Q: What is the target, and where does the binder sit?

A: It is a C1q domain-containing protein from the mussel Mytilus. The binder, a nanobody, is modelled against a patch of strands and neighbouring loops. All structures here are computed, and the effect of each swap is inferred from predictions rather than measured.

Q: These are the starting sequences, each numbered sequentially rather than by an antibody scheme.

Target: MYFVVIFLVSLGGIYSEECNSPSIIQQMKTEVDFLSKRLTALQGKLSSCEAEPSTSAYTAFTATLSSNDVTLSKGEIVKYSRVLTNIGNCYDSATGVFTVKTSGIYSVSVSMMTPPDMSSHLILTKNGQNLVWLYTGGPYHMASQTVHVALKGGDKLSVQQNSGTQLHAYYNLFTAALIKPGTFKNN

Binder: EVQLQASGGGLVQAGGSLRLSCAASGSNGTIKHRAWYRQSPGKERELVAKSGDGWTYYADSVKGRFTISNDAAKNTVDLQMNSLKPEDTAVYYCNAFVFTRVNGEPDSDHVWGQGTQVTVSS

Predicted structure:
């Protein structure tokens, strides 16, 4: 009787501290359940990411001027008519306007060149708001600007003539690409 | 506002020289580049020479004969015209491309001086 009582007390002490404590087992079960739910949620996010290579997730355009120099008055939109890429069909070469379909962070670039006897001062605009300016007045000099901006569906980008006269043919470019889909804020 | 005043025109014999000067006055802008244009009767105005920060440009018809230069102390752009030909006869205009501000944002315009007559006799 005495030997059995001593043995049971000693074994109970061991269990309560490390292996047989109901709170340790329950805590381990709770943690396994939590990690399992997190794993399922992450797998769902991963599958959504892998299943979303749609044309709406891929937006990019590049357009240039073509063989002729272009004369522009103040306020005219530059119509880049030589379309190299228009994935997602957001750029309209007839108007020179890029219209955002998928909200997200975009990289937008403009390059310009002027002929020797001409100059131009251009504006990259969003919904009529002036973002950045470009200027050249030297013979065949080039200028460029690149911005990263948050855009939302329905936003319109264009390049406008502010002043000067001409742009030199193929050497003028307007391009944008969606870097990351989502809702973001600018400053 | 920037204003331009051209001077130095006149009558000269073929092979002669003239120096045109264009003085800028006023304020409320930064001149980015300056130019000389010319216009003969019945013809369109054409660029002769253009000068900006670190660069110059000349029309093919005047290369080697004309030199454009800036004088920051006098705020002038000059056109030294050497080896003049009867074909150089025209009214010469100076021009500046000026950066300004409108509602705190960059803006720009071309500013024209009045013409000065250059006549080259044979």
């Amino acid at each position: 009787m005495y030997f059995v009582v001593i043995f049971l007390v000693s074994l109970g002490g061991i269990y309560s501290e490390e292996c047989n404590s109901p709170s340790i087992i329950q805590q381990m079960k709770t943690e396994v359940d939590f990690l399992s739910k997190r794993l399922t949620a992450l797998q769902g996010k991963l599958s959504s990411c892998e299943a979303e290579p749609s044309t709406s997730a891929y937006t990019a355009f590049t357009a240039t001027l073509s063989s002729n120099d272009v004369t522009l008055s103040k306020g005219e939109i530059v119509k880049y008519s030589r379309v190299l890429t228009n994935i997602g069909n957001c750029y309209d070469s007839a108007t020179g306007v890029f219209t955002v379909k998928t909200s997200g962070i975009y990289s937008v670039s403009v390059s310009m060149m002027t002929p020797p006897d001409m100059s131009s001062h251009l504006i990259l605009t969003k919904n009529g708001q002036n973002l950045v300016w470009l200027y050249t007045g030297g013979p065949y000099h080039m200028a460029s600007q690149t911005v990263h901006v948050a855009l939302k569906g329905g936003d319109k980008l264009s390049v406008q003539q502010n002043s000067g006269t001409q742009l030199h043919a193929y050497y003028n470019l307007f391009t944008a690409a969606l870097i990351k889909p989502g809702t973001f804020k600018n400053n | 506002e920037v204003q331009l005043q051209a001077s130095g025109g006149g009558l000269v014999q073929a092979g002669g020289s003239l120096r045109l000067s264009c003085a800028a006055s006023g304020s409320n802008g930064t001149i980015k580049h300056r130019a000389w244009y010319r216009q003969s009767p019945g013809k369109e105005r054409e660029l002769v020479a253009k000068s900006g920060d670190g660069w110059t440009y000349y029309a093919d018809s005047v290369k080697g004969r004309f030199t454009i230069s800036n004088d920051a102390a006098k705020n002038t752009v000059d056109l030294q015209m050497n080896s003049l030909k009867p074909e150089d006869t025209a009214v010469y205009y100076c021009n500046a491309f000026v950066f300004t501000r409108v509602n705190g944002e960059p803006d720009s315009d071309h500013v024209w001086g009045q013409g000065t007559q250059v006549t080259v006799s044979s």

Is a first step in CDR3, F97W/F99L/P106V, predicted to let the binder engage the target more strongly?

A: No, far less strongly. Originally, the binder's Phe97 and Phe99 rest on the target's His121 and Tyr135, and its Pro106 on Trp133. Resizing both aromatics and freeing the rigid proline may spoil that fit, but the variant has no reliable pose to inspect.

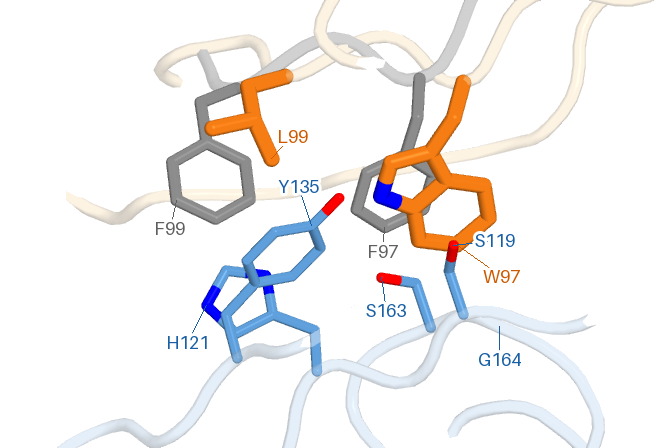
F97W and F99L near the target's His121, Tyr135 and Ser163, with old side chains gray, new ones orange and target residues blue. The close-ups each come from a single predicted structure, whose polar contacts are dashed; the text follows the consensus of the predictions, so the two can differ.

Q: Say F99I/P106R/D107K goes into CDR3. Predicted gain, loss or no real change?

A: A large loss, with no dependable placement. The binder's Asp107 normally forms a salt bridge with the target's Lys74 and a hydrogen bond to Asn162. Lysine there might repel Lys74, though the lost rings at 99 and 106 could matter too.

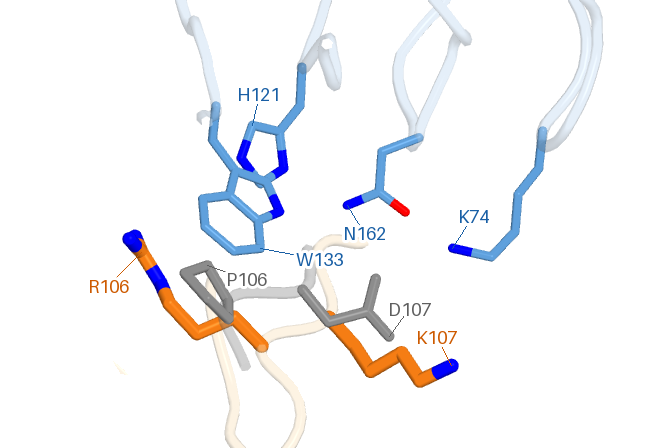
P106R and D107K, laid onto the earlier pose, near the target's Lys74, Trp133 and Asn162.

Q: Should P106T/D107H be considered a predicted gain-of-binding variant?

A: No, it loses heavily. The binder gives up both the proline against the target's Trp133 and the negative charge facing Lys74. The pose becomes uncertain, and neither swap can be blamed alone.

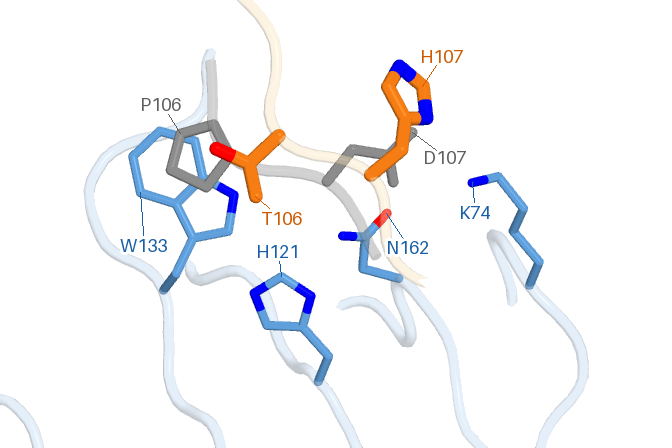
P106T and D107H near the target's Lys74, Trp133 and Asn162.

Q: In the models, does H110F undermine what the starting design does well?

A: No, it builds on it and becomes the best design so far. His110, in the binder's CDR3, only grazes the target's Ser119 and Gly164, whereas phenylalanine packs against Gly164. Glycine has no side chain, so its exposed backbone plausibly suits a flat, nonpolar ring.

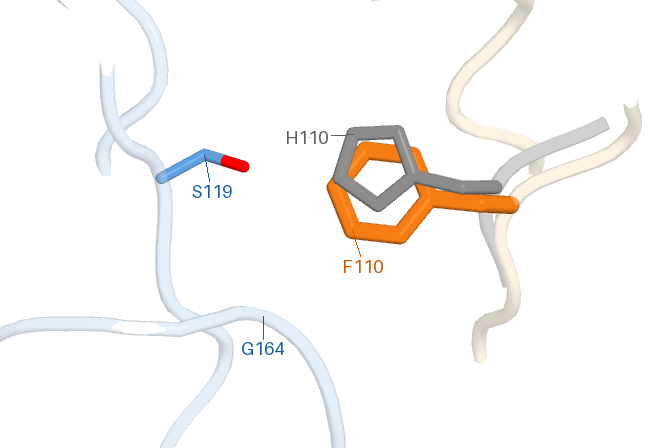
H110F beside the target's Ser119 and Gly164.

Q: Might adding S108R be expected to weaken binding?

A: Yes, greatly. Ser108 in the binder's CDR3 hydrogen-bonds to the target's His121, Asn162 and Ser163. A long, charged arginine probably cannot fit there, and no trustworthy pose emerges.

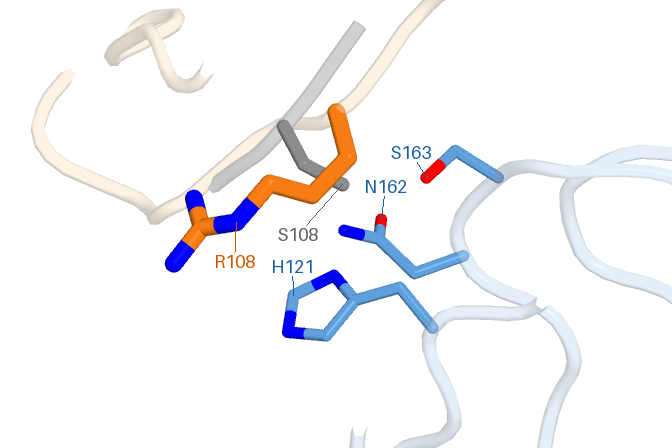
S108R near the target's His121, Asn162 and Ser163.

Q: Will F99H give stronger predicted engagement?

A: No, weaker. The binder's Phe99 touches both His121 and Tyr135 on the target, while the smaller, more polar histidine keeps only Tyr135. The binder's Phe97 also slips off Ser163, suggesting that the two rings support each other here.

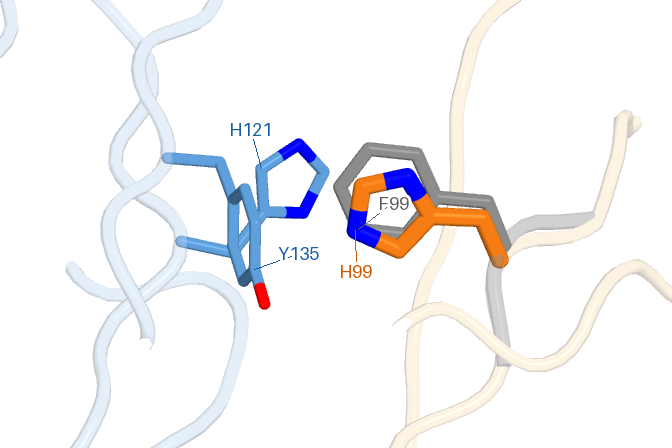
F99H beside the target's His121 and Tyr135.

Q: Suppose CDR1 takes H33E/R34M. Gain or loss in the predictions?

A: A large gain, and both swaps are carried forward. Like the histidine, the binder's Glu33 packs against and hydrogen-bonds to the target's Tyr135, but it adds a bond to Ser119. The binder's Lys50 and Phe97 now reach Ser119 too, although bonds from Lys50 to Pro116 and Ser108 to Asn162 disappear. A carboxylate suits two hydroxyl partners, and position 34 has no lasting contact either way, but the swaps are not separated.

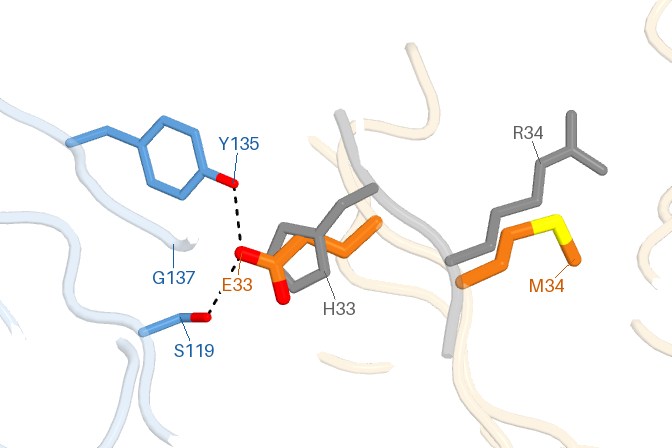
H33E and R34M with the target's Ser119, Tyr135 and Gly137.

Q: Does K32W/G104D/S108L count as a predicted gain?

A: Yes, and it becomes the best design so far. In the binder's CDR1, Trp32 replaces lysine against the target's Tyr135. In CDR3, Leu108 gives up serine's bond to His121 but packs on both His121 and Tyr135, with a backbone bond to Ser163. Position 104 stays out of steady contact. Meanwhile the binder's Phe99 leaves His121 and Tyr135, and Pro106 loses a backbone bond to Trp133. Better nonpolar cover of Tyr135 may outweigh these losses, though the credit belongs to the set.

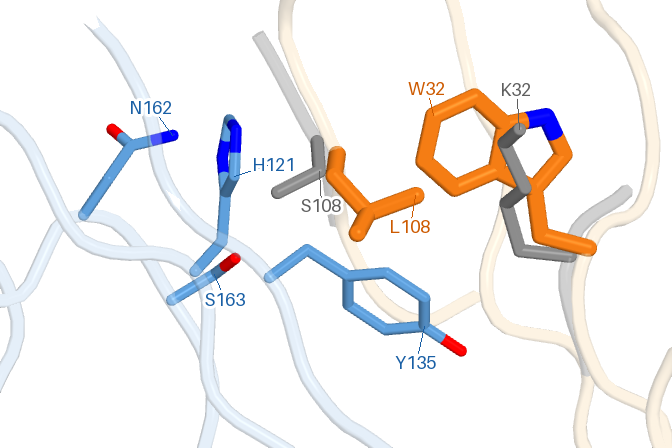
S108L and K32W around the target's His121, Tyr135 and Ser163.

Q: Is E105L predicted to undermine the best design so far?

A: Yes, it does. Leucine at this CDR3 position still lies against the target's Trp133, but cannot make glutamate's hydrogen bond to Asn130. The site seems to reward a polar tip as well as packing.

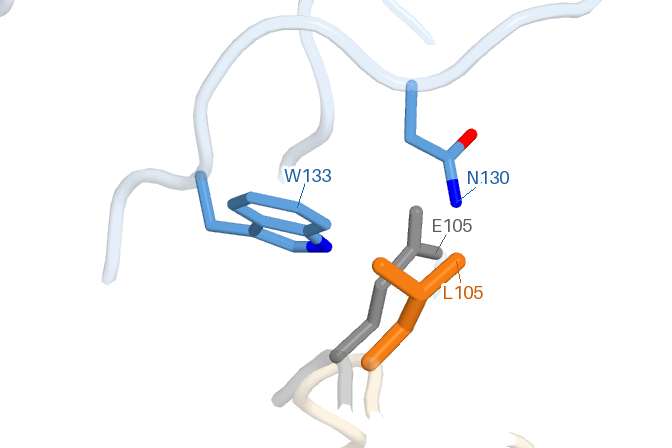
E105L beside the target's Asn130 and Trp133.

Q: Would D107S/L108V be expected to bind more poorly?

A: Yes, much more poorly. The binder's Ser107 only brushes the target's Asn162, losing aspartate's hydrogen bond. Val108 keeps His121 and the backbone bond to Ser163 but misses Tyr135. Both side chains appear too short.

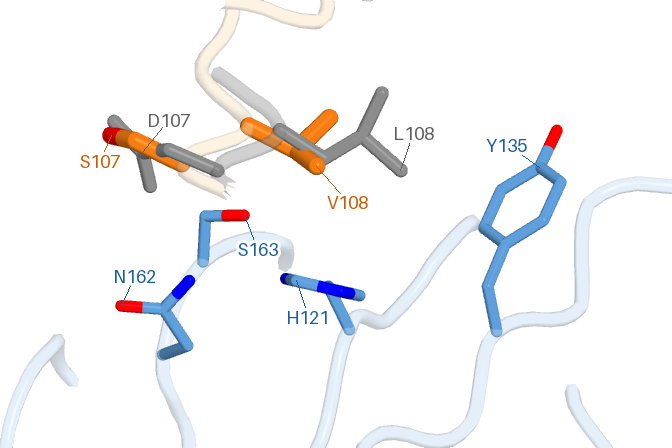
D107S and L108V near the target's His121, Tyr135, Asn162 and Ser163.

Q: Will W32I/E33N/F110H strengthen engagement in the models?

A: No, it weakens it. The binder's Ile32 scarcely reaches the target's Tyr135, and Asn33 leaves that ring, bonding to Ser119 and the Gly137 backbone. His110 trades Gly164 for Met118 and Ser119. The binder's Tyr37, Leu47 and Leu108 gain contacts, while Lys50 and Trp55 lose some. The new contacts apparently do not repay the losses, notably at Tyr135.

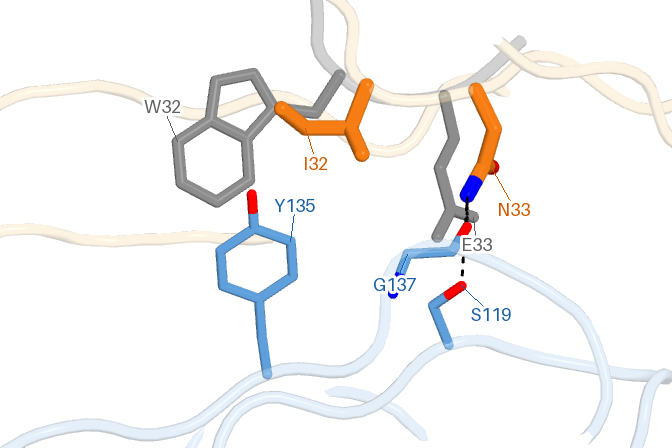
W32I and E33N near the target's Ser119, Tyr135 and Gly137.

Q: Say the swaps are E33N/L108F/F110H. Predicted gain or loss?

A: A large loss, leaving no credible pose. The swaps replace two of the binder's partners for the target's Tyr135, plus its ring on Gly164. Phenylalanine may be too bulky at 108, but it is not tried alone.

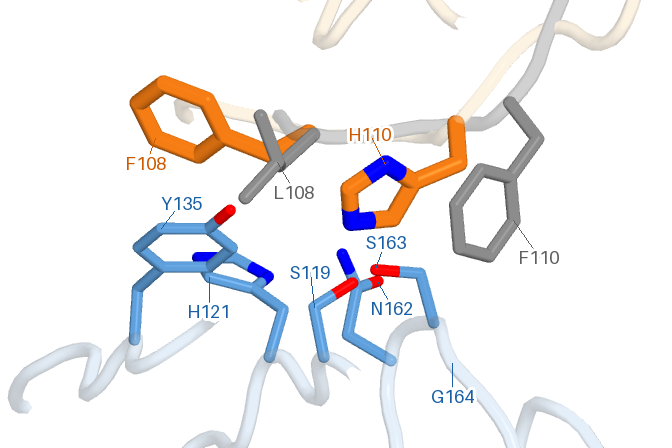
L108F and F110H near the target's His121, Tyr135 and Gly164.

Q: Should W55Y, in CDR2, be classed as a predicted gain?

A: No, it is a large loss. The binder's Trp55 spans the target's Gly137, Gly138, Pro139 and His141. Tyrosine keeps the first three and adds a hydrogen bond to Tyr135, but misses His141, and the binder's Lys50 comes off Asp117. Tryptophan's broad double ring seems worth more than the new bond.

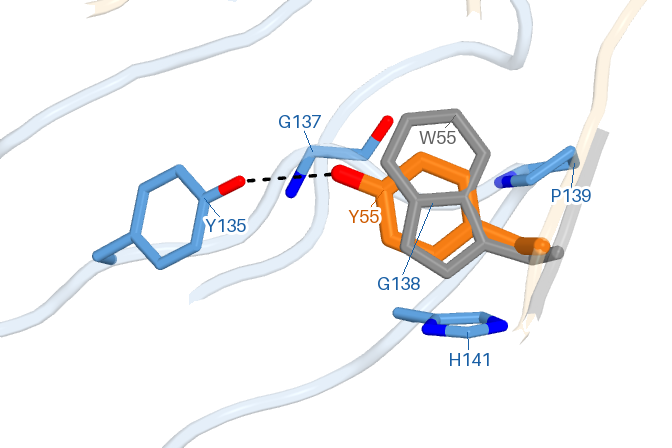
W55Y with the target's Tyr135, Gly137, Gly138, Pro139 and His141.

Q: Does E33A/D109N undermine the predicted binding?

A: Yes, severely. The binder's Ala33 cannot bond to the target's Ser119 or Tyr135, and Lys50 loses its own bond to Ser119. Position 109 in CDR3 stays marginal, so the broken polar network is the likelier cause.

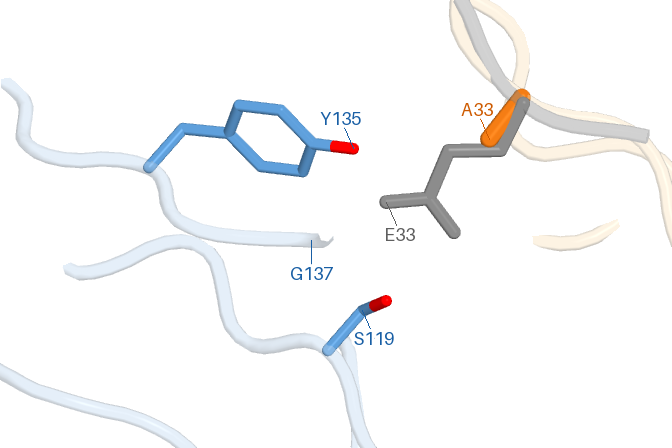
E33A near the target's Ser119, Tyr135 and Gly137.

Q: Might W32L/E33S be expected to bind less well?

A: Yes, far less well. Both CDR1 residues that meet the target's Tyr135 shrink, plausibly losing packing and hydrogen-bonding reach together. The pose is too doubtful to confirm that.

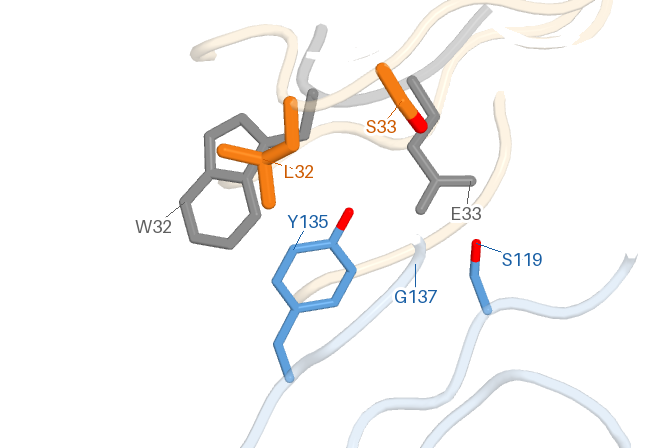
W32L and E33S near the target's Ser119, Tyr135 and Gly137.

Q: Will W55F give stronger predicted engagement?

A: No, much weaker. The pose shifts, the binder's Phe55 holds no steady contact, and Lys50 again leaves the target's Asp117. As with tyrosine, one ring seems too small to anchor this loop.

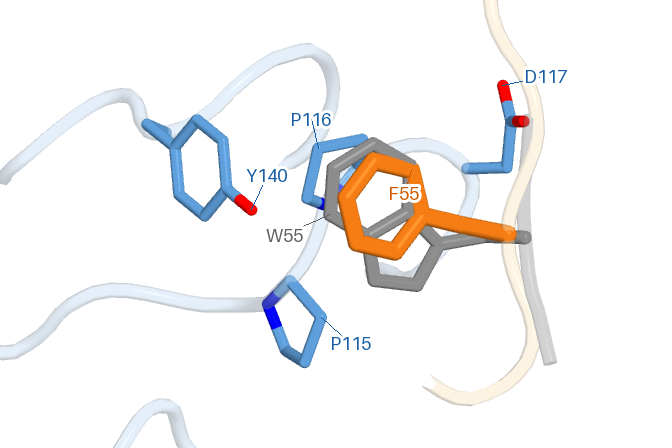
W55F, with the old binder laid onto the new pose, near the target's Pro115, Pro116, Asp117 and Tyr140.

Q: Suppose CDR3 takes L108G/D109Q. Gain or loss in the models?

A: A large loss. The binder's Gly108 makes backbone bonds to the target's His121 and Ser163 but has no side chain to pack, and Gln109 remains peripheral. The binder's Phe97 moves from Ser119 and Ser163 to His121, Glu33 loses packing on Tyr135, and Pro106 and Phe110 gain contacts. Leucine's bulk probably helps hold this region in place.

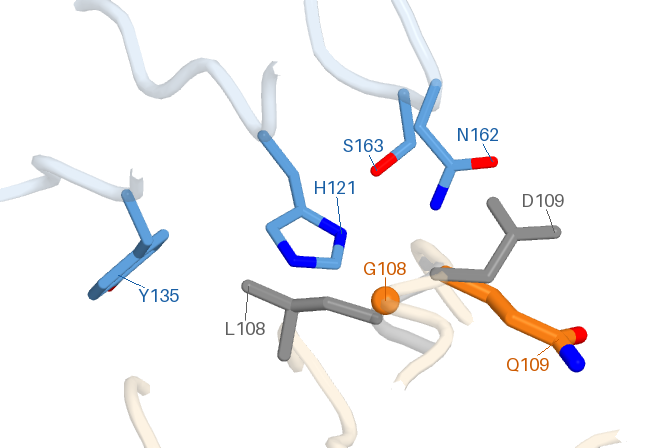
L108G and D109Q near the target's His121, Tyr135 and Ser163.

Q: Which design is best overall?

A: The one carrying K32W/H33E/R34M/G104D/S108L/H110F. It has a confidently modelled interface and is predicted to bind far better than the start.

Final sequence: EVQLQASGGGLVQAGGSLRLSCAASGSNGTIWEMAWYRQSPGKERELVAKSGDGWTYYADSVKGRFTISNDAAKNTVDLQMNSLKPEDTAVYYCNAFVFTRVNDEPDLDFVWGQGTQVTVSS

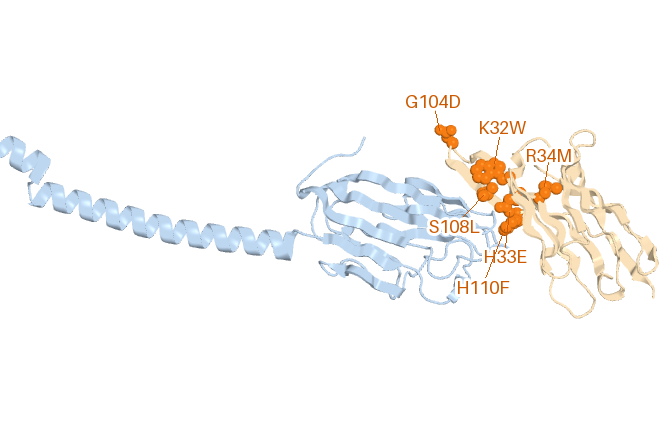
The whole final complex, with the target pale blue, the binder pale orange and the changed side chains as orange spheres.

Q: What does this target want from a binder?

A: The predictions favor surrounding the target's Tyr135 with the binder's Trp32, Phe97 and a medium-sized nonpolar Leu108, while Glu33 bonds to both Tyr135 and Ser119. Support for the choices at these positions comes mostly from combined swaps.

Single swaps argue more directly for tryptophan at 55 across the target's Gly137 to His141 loop, phenylalanine at 110 against Gly164, and glutamate at 105 between Asn130 and Trp133. The favored design also keeps Pro106 on Trp133 and Asp107 bonded to Asn162. Lys50, Leu47 and Tyr57 hold the target's Pro116 to Ser119 stretch, though they are never varied.

The predictions disfavor a single ring at 55, arginine at 108, leucine at 105 and, while that position contacts the target, histidine at 99. Combinations that shorten 32, 33 or 108, or remove the acid at 107, also fare poorly.